User: What is the target, and where does the binder sit on it?

Expert: It is a plasmid stabilization protein from Bacteroidota, possibly just one domain of it. The site combines a helical face, several strands and nearby loops.

User: Here is the target sequence: MARKIIWSNQAQQDRKEILKFWFIKTRSKAYSKILNQQFNYSIKLLQTHPYIGKSTNIEEIKIKIVRDYFLIYKFNEKELIIISLWDSRQDPIQLKELIS

And the starting nanobody: QVQLQESGGGVVGPGGSLRLACAFSGRTERLNVIAWFRQTPGEERDFVAAIYWIVGITSYGDFVEGRFTITRDNAKNTVNLQMNFLKPEDTADYYCAARMGPNQGGRYDYWGQGTQVTVSS

Computed backbone of the complex, before any changes:
Amino acid sequence: MARKIIWSNQAQQDRKEILKFWFIKTRSKAYSKILNQQFNYSIKLLQTHPYIGKSTNIEEIKIKIVRDYFLIYKFNEKELIIISLWDSRQDPIQLKELIS
Amino acid sequence: QVQLQESGGGVVGPGGSLRLACAFSGRTERLNVIAWFRQTPGEERDFVAAIYWIVGITSYGDFVEGRFTITRDNAKNTVNLQMNFLKPEDTADYYCAARMGPNQGGRYDYWGQGTQVTVSS
């Protein structure tokens, strides 16, 4: 049985801002569309294989790298909860230290 | 929209300890990361430590080598940096900074004024 995918309010807002940023920057929907497809593909993979993400120093919180973004999530037997998305390259200090 | 104020700096001997605090106020709903940086004159800022405000994930610069601990206090809207086993090389101005949202612009959105840490023999 596949886990139910739950997007937190924070994660929904993060995704909206990320896709808008790339639309404005590139003046085209092309990259935003590809990026959103990659988010959805990764979440579908995590739905059945949630242990593949990187561990953090907080129990239950894991990170999947999707393109240049961290997808921060937690899960149980019934749910996959997408907590946050944020840029993995634009602040290398957090990025490097989160990938152990 | 967010104000940051560092405190706790001072002068200490080698091997000593100091506890820095970063107090923040204003609109904190979108608060993503609080981080500490340090800078010596004529040098670029060095990353010291960061905490992801929502879930408490932490990270540290390589030079920290387990000597510093970043913690949060949600009730007081503060982030603390406990610095132990201080070395003369740790002498610097220490700044806290805040990142809001997913931040695609490459920088922290808000910065404090800094607090001086001096480790002298």

How should I read the outcomes?

Expert: Structures and effects on binding are all computed, with no experiment behind them. Each trial is compared with the incumbent, the best design so far. Numbering runs sequentially along each chain rather than following an antibody scheme.

User: The first trial makes Q104→Y and Y108→W in the binder's CDR3. Q104 rests on target F21, and Y108 hydrogen-bonds to target D91. What happens?

Expert: Computed binding goes up, and both mutations are kept. Y104 lies against target D87 and Q90, W108 meets target P92, and binder N103 gains a hydrogen bond to the target's E17 backbone. Larger rings may cover the surface better, though this trial cannot divide the credit.

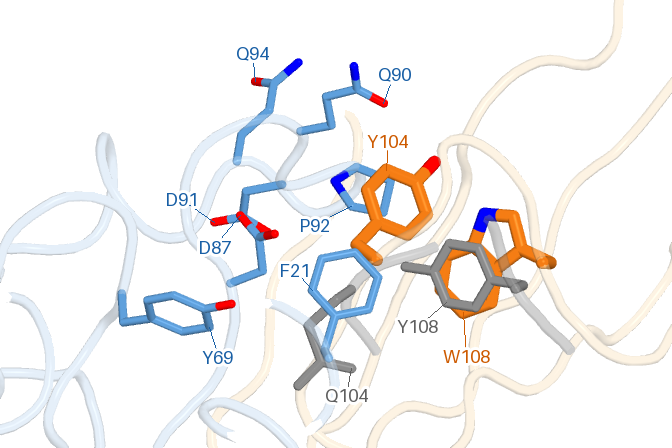
Q104→Y and Y108→W near target F21, D87, Q90, D91 and P92, with old side chains gray, new ones orange and target residues blue. Dashes in these pictures mark polar contacts in a single prediction; the text counts only contacts that most of the models share.

User: What about V33→L in CDR1, where valine only grazes target I93?

Expert: It comes out ahead in the prediction and joins the incumbent. Leucine reaches target Q90, and the backbones of binder P102 and N103 now hydrogen-bond to that glutamine, although N103 loses target I18 and Y69. The extra length probably helps fill a gap.

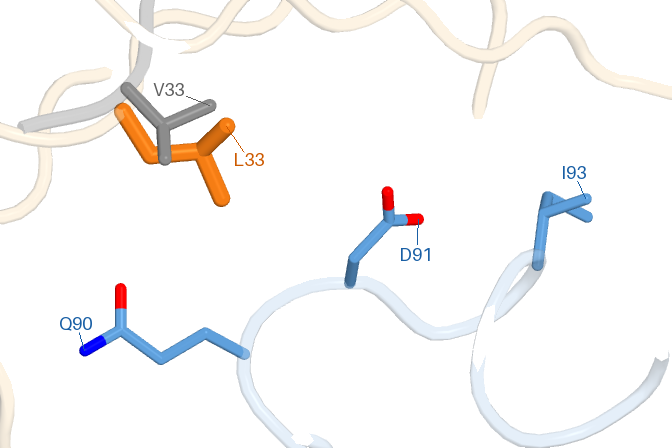
V33→L with target Q90, D91 and I93.

User: Take P102→G with N103→S in CDR3. The proline nestles among target D14, E17, I18 and W86, its backbone bonding to D87 and Q90. The asparagine touches target F21 and bonds to Q90 and the E17 backbone.

Expert: Predicted affinity decreases sharply, and no reliable pose emerges. Glycine removes a rigid, space-filling ring and serine shortens a polar side chain, so either could unseat the loop.

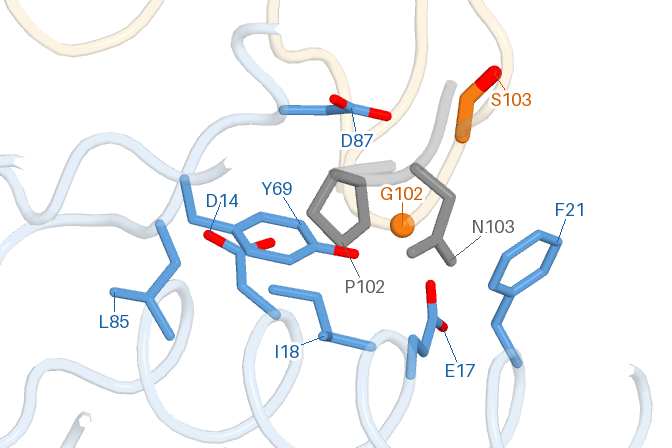
P102→G and N103→S with target D14, E17, I18, F21 and D87.

User: And W108→Y, restoring the original CDR3 residue? The tryptophan now just brushes target Q90.

Expert: This comes out behind in the prediction, so W108 stays. Tyrosine touches target P92 and several binder residues settle against I93, but binder S59 and R99 lose their hydrogen bonds to target D91 and Q90. Tryptophan may help indirectly, by supporting its neighbors.

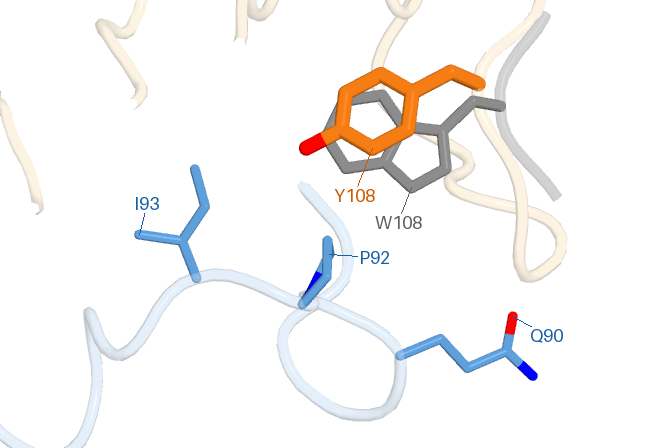
W108→Y with target Q90, P92 and I93.

User: How does Y52→N, I57→L and G105→H fare? In CDR2, Y52 hydrogen-bonds to target W86 and lies against both it and D91, while I57 touches target T56. G105 in CDR3 has no lasting contact.

Expert: Computed binding goes up a great deal, and all three carry forward. N52 still touches target W86, L57 spans T56, I58 and W86, and H105 meets F21. Binder I54 also gains target S84 and W86. A smaller residue at 52 may let CDR2's hydrophobic side chains close around the tryptophan, but no mutation is isolated.

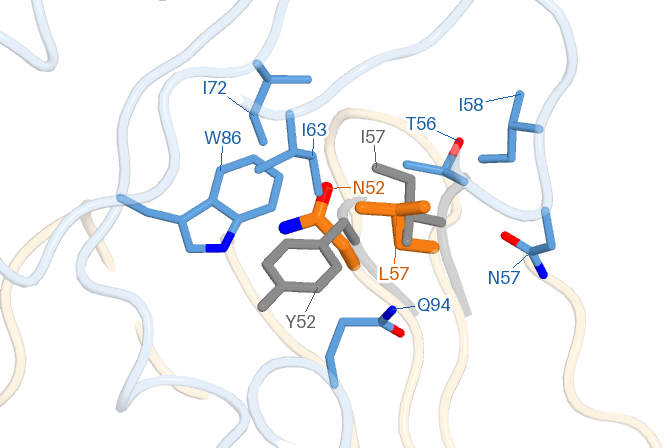
I57→L and Y52→N with target T56, I58, I72 and W86.

User: Consider L57→A, N103→W and Y104→L. Besides those L57 contacts, N103 now touches target I18 and F21 and bonds to Y69 and the E17 backbone. Y104 rests on target D87 and R89.

Expert: The variant falls far behind in the prediction. A57 and W103 hardly reach the target, though L104 finds its F21, Y69 and D87. Losing both leucine's coverage at 57 and asparagine's hydrogen bonds is a plausible cause.

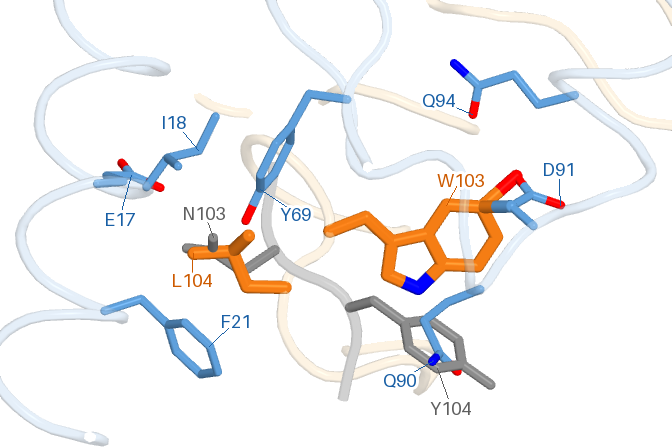
N103→W and Y104→L with target E17, I18, F21 and Y69.

User: What does N32→D do in CDR1? The asparagine only skims target W86 and Q90.

Expert: Predicted affinity decreases steeply. Aspartate skims the same residues, while binder I54 loses target S84 and W86, and L33 loses its current partner, target D91. A negative charge may be unwelcome in this acidic site, though the local contacts explain little.

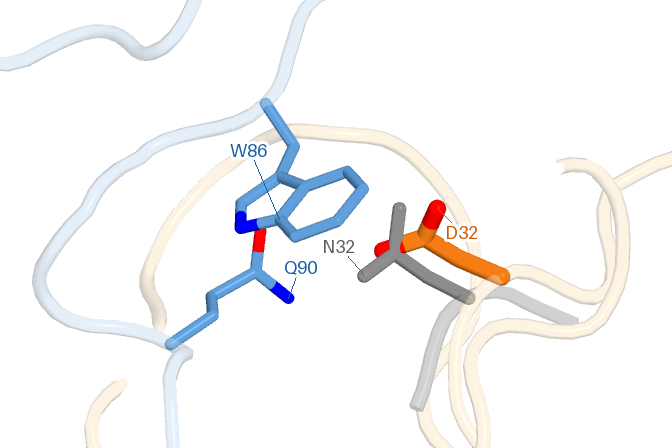
N32→D with target W86 and Q90.

User: Now N52→R, R99→L and G101→F. N52 touches target W86. In CDR3, R99 lies along target Q90 and bonds to its backbone, while G101 bonds to Q90 through its own backbone.

Expert: Computed binding goes far down, with no dependable placement of the binder. Added bulk at 52 or 101 could crowd the interface, and leucine cannot make arginine's side-chain hydrogen bond.

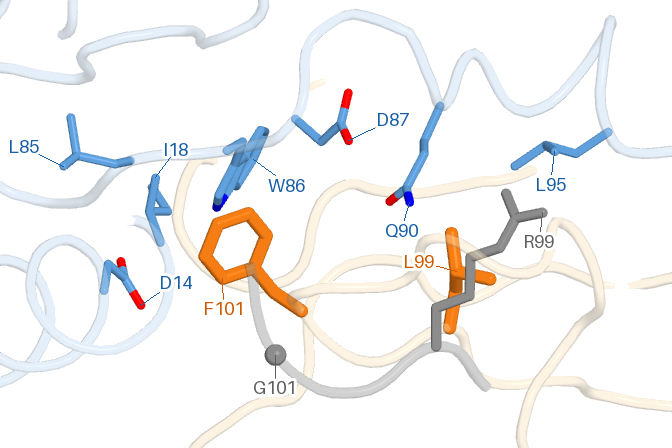
G101→F and R99→L with target D14, W86, D87 and Q90.

User: What about L33→A, Y104→Q and G106→L? L33 rests on target D91 and Y104 on D87 and R89, while G106 in CDR3 has no steady partner.

Expert: Together they come out well behind in the prediction. Q104 turns to target I18 and F21 and makes a backbone bond to Q90, but A33 and L106 make only glancing contact. Binder I54 and V55 lose target W86, suggesting that the loosening spreads to CDR2.

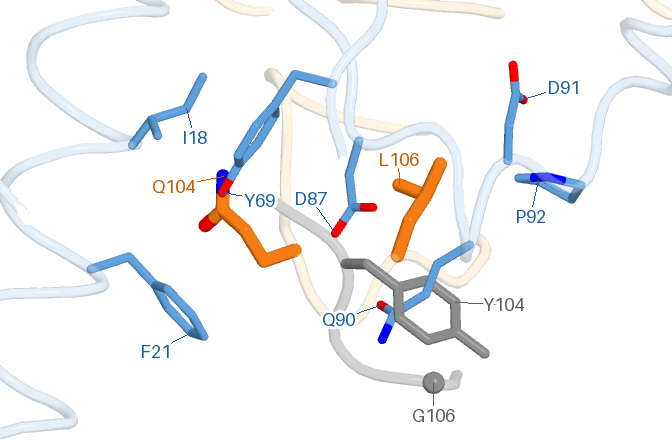
Y104→Q and G106→L with target I18, F21, D87 and Q90.

User: Suppose CDR2 takes N52→E and L57→K. Both old residues touch target W86, and L57 also covers T56 and I58.

Expert: There is a large decrease in predicted affinity, and the pose is uncertain. Burying charges against this largely hydrophobic patch is probably costly, though either mutation could be responsible.

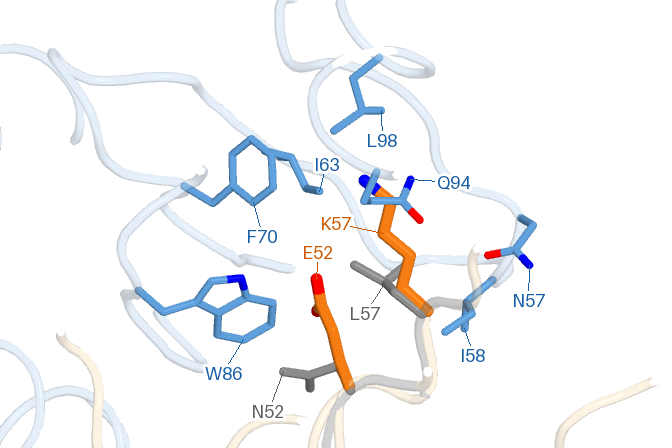
L57→K and N52→E, laid onto the earlier design's pose, with target N57, I58, I63 and W86.

User: And R99→M alone, replacing the arginine that lies along target Q90 and bonds to its backbone?

Expert: Computed binding goes down markedly. Methionine still touches Q90 but lacks the hydrogen bond, and binder L33 and S59 both lose target D91. A long side chain seems insufficient without arginine's charged, hydrogen-donating tip.

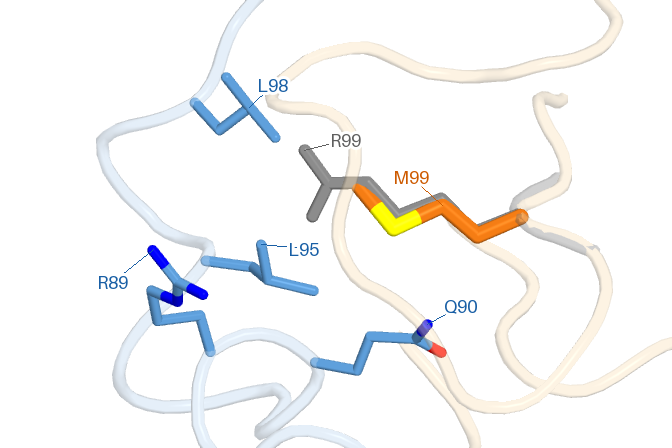
R99→M with target R89 and Q90.

User: In CDR1, what follows from R30→T and N32→I? R30 touches target Q13 and forms salt bridges with D14 and E17. N32 sits at the edge of target W86 and Q90.

Expert: The pair lands far behind in the prediction, without a credible pose. Threonine cannot form those salt bridges, a likely cost, but isoleucine may contribute too.

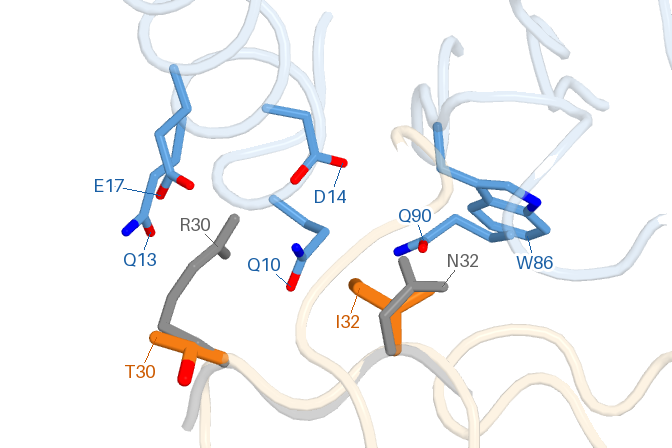
R30→T and N32→I, laid onto the earlier design's pose, with target Q13, D14, E17 and W86.

User: How about G101→L by itself? Glycine contributes its backbone bond to target Q90.

Expert: Predicted affinity decreases greatly, and the binder has no well-defined position. This turn of CDR3 probably lacks room for a side chain, or needs a backbone shape that glycine adopts most easily.

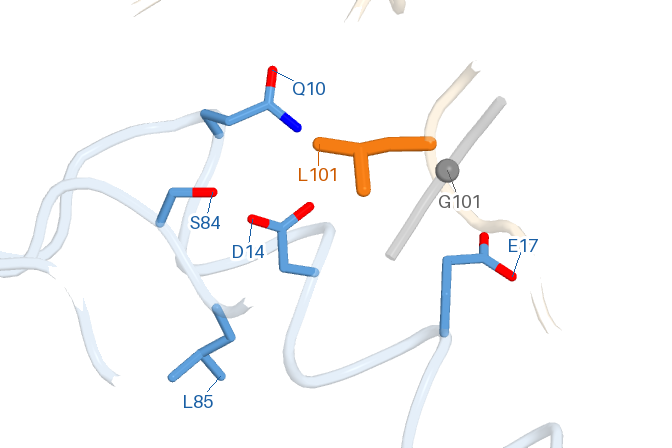
G101→L with target Q10, D14, E17 and L85.

User: And R99→L alone, again replacing the arginine bonded to the target's Q90 backbone?

Expert: Down goes computed binding, by a wide margin. Leucine keeps the Q90 contact without the bond, and binder I54 slips off target S84 and W86. Binder N32 gains a hydrogen bond to Q90, as it does with methionine, but that apparently cannot replace arginine's contribution.

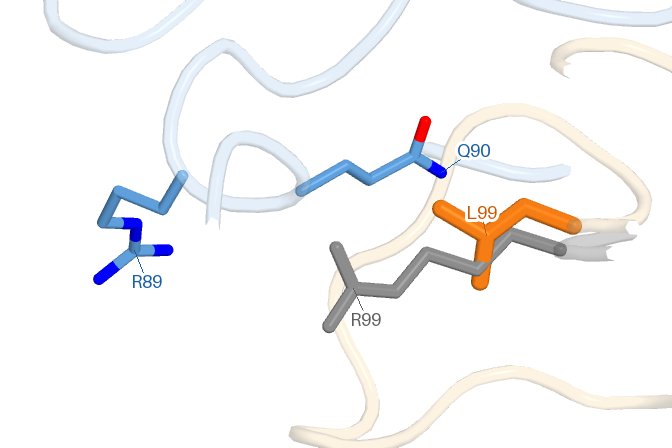
R99→L with target R89 and Q90.

User: Take N32→I with G56→I and S59→G in CDR2. N32 grazes target W86 and Q90, and G56 grazes target I58. S59 hydrogen-bonds to target D91 and touches I93.

Expert: This set finishes far behind in the prediction. I32 gains firmer contact with target W86, and I56 meets target I58 and makes a backbone bond to N57. But G59 loses the D91 bond, and binder F47 leaves target I93. Those losses may outweigh the added hydrophobic contact.

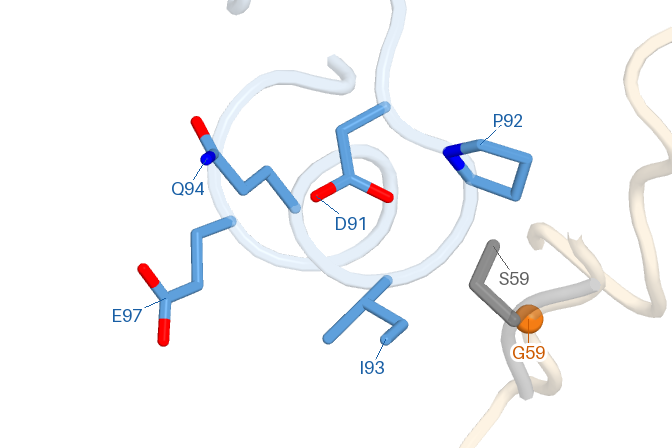
S59→G with target D91, P92 and I93.

User: What does V55→M do in CDR2, where valine fits against target I72 and W86?

Expert: Predicted affinity decreases substantially, and the binder shifts. Methionine reaches target T56, I58, I61 and I72 but gives up W86, while binder I54 loses target Q10 and F47 loses I93. The longer chain seems to gain local contacts by displacing the rest of the interface.

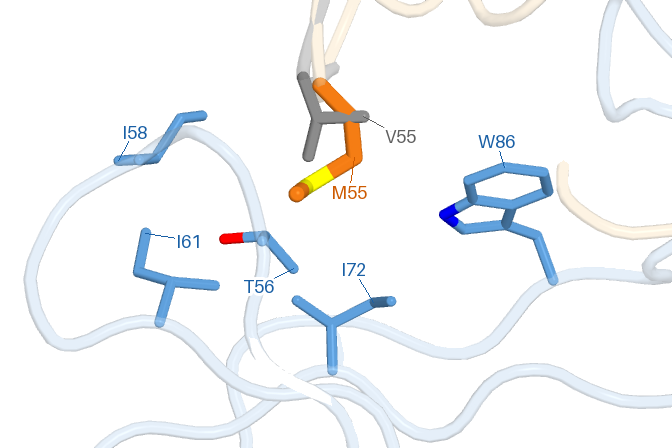
V55→M, with the old binder laid onto the new pose, near target T56, I58, I61, I72 and W86.

User: Consider L33→G and G101→A. The leucine leans on target D91, and the glycine's backbone bonds to target Q90.

Expert: Computed binding goes down heavily, leaving no trustworthy pose. Even a methyl group may be too much at 101, consistent with leucine and phenylalanine there, but stripping the side chain from 33 could also explain it.

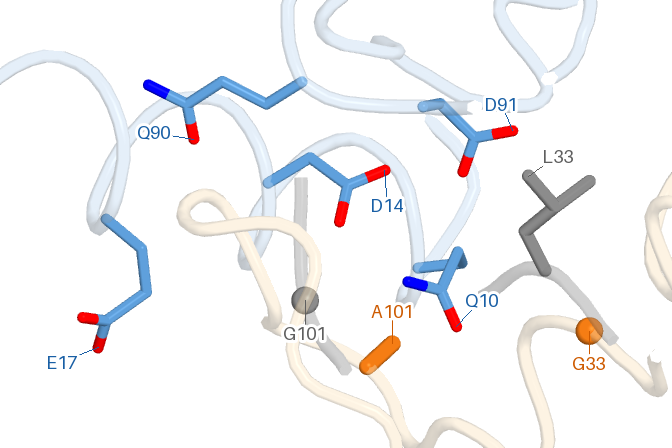
G101→A and L33→G with target D14, E17, Q90 and D91.

User: What about N103→W alone? Asparagine touches target I18 and F21 and bonds to Y69 and the E17 backbone.

Expert: It trails far behind in the prediction. Tryptophan only brushes target E17, D87 and Q90, and binder H105 loses target F21. The ring appears too large for a niche where a small amide can make hydrogen bonds.

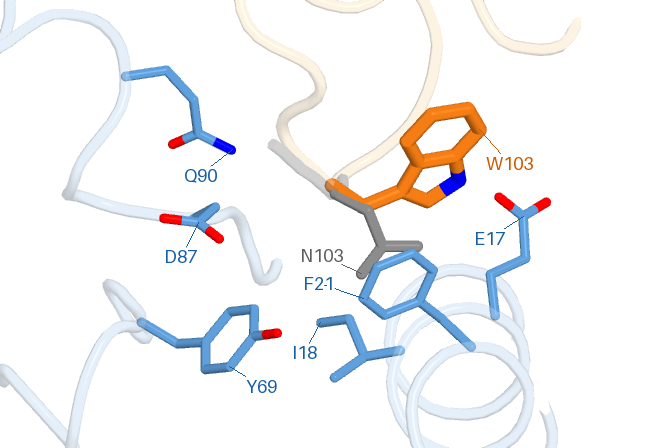
N103→W with target E17, I18, F21 and Y69.

User: And R30→F, R99→K and H105→Y? R30 pairs with target D14 and E17, R99 bonds to the target's Q90 backbone, and H105 rests on target F21.

Expert: Predicted affinity decreases severely, and the pose cannot be placed with confidence. Phenylalanine removes the salt bridges, while lysine keeps the charge but changes the bonding geometry. Neither effect can be separated from that of the larger ring at 105.

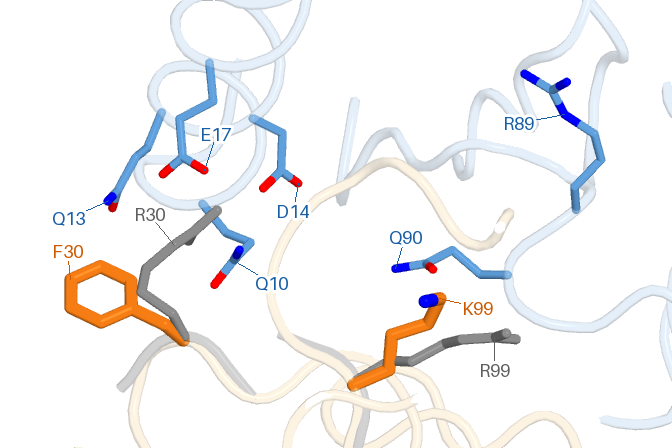
R30→F and R99→K, laid onto the earlier design's pose, with target Q13, D14, E17 and Q90.

User: Which design is best overall?

Expert: The incumbent from the fifth trial, carrying V33→L, Y52→N, I57→L, Q104→Y, G105→H and Y108→W. It comes out far ahead of the start in the prediction, with a confidently modelled interface.

Its sequence is: QVQLQESGGGVVGPGGSLRLACAFSGRTERLNLIAWFRQTPGEERDFVAAINWIVGLTSYGDFVEGRFTITRDNAKNTVNLQMNFLKPEDTADYYCAARMGPNYHGRWDYWGQGTQVTVSS

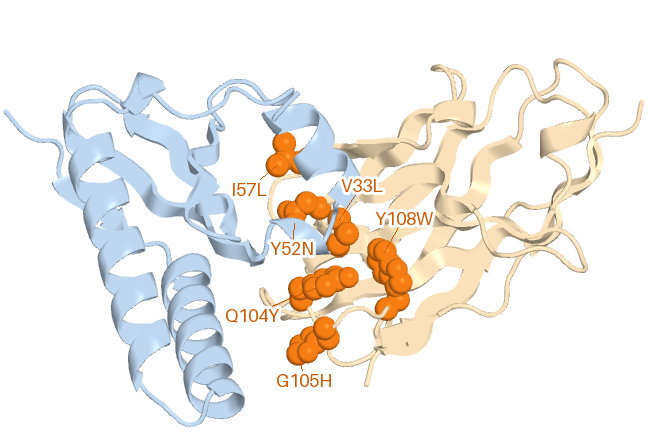
The whole final complex, with the target pale blue, the binder pale orange and side chains that differ from the start as orange spheres.

User: So what does this target want from a binder?

Expert: The predictions favor a snug CDR2 around target W86, with compact N52 and hydrophobic I54, V55 and L57. In CDR3 they favor G101, P102 and N103 fitted between the target's helical face and D87, with Y104 and H105 covering the flanks and W108 in support.

Around target Q90, D91 and I93, they favor arginine at binder position 99, leucine at 33, a hydroxyl at 59 and framework F47. Binder R30 supplies positive charge opposite target D14 and E17. Support is most direct for L33, V55, R99, G101, N103, W108 and N32, where single mutations are compared; the other preferences rest on combined mutations or modelled contacts.

The predictions argue against bulk at binder positions 101 and 103, methionine at 55, a hydrophobic replacement at 99, aspartate at 32 and, less certainly, charges at 52 and 57.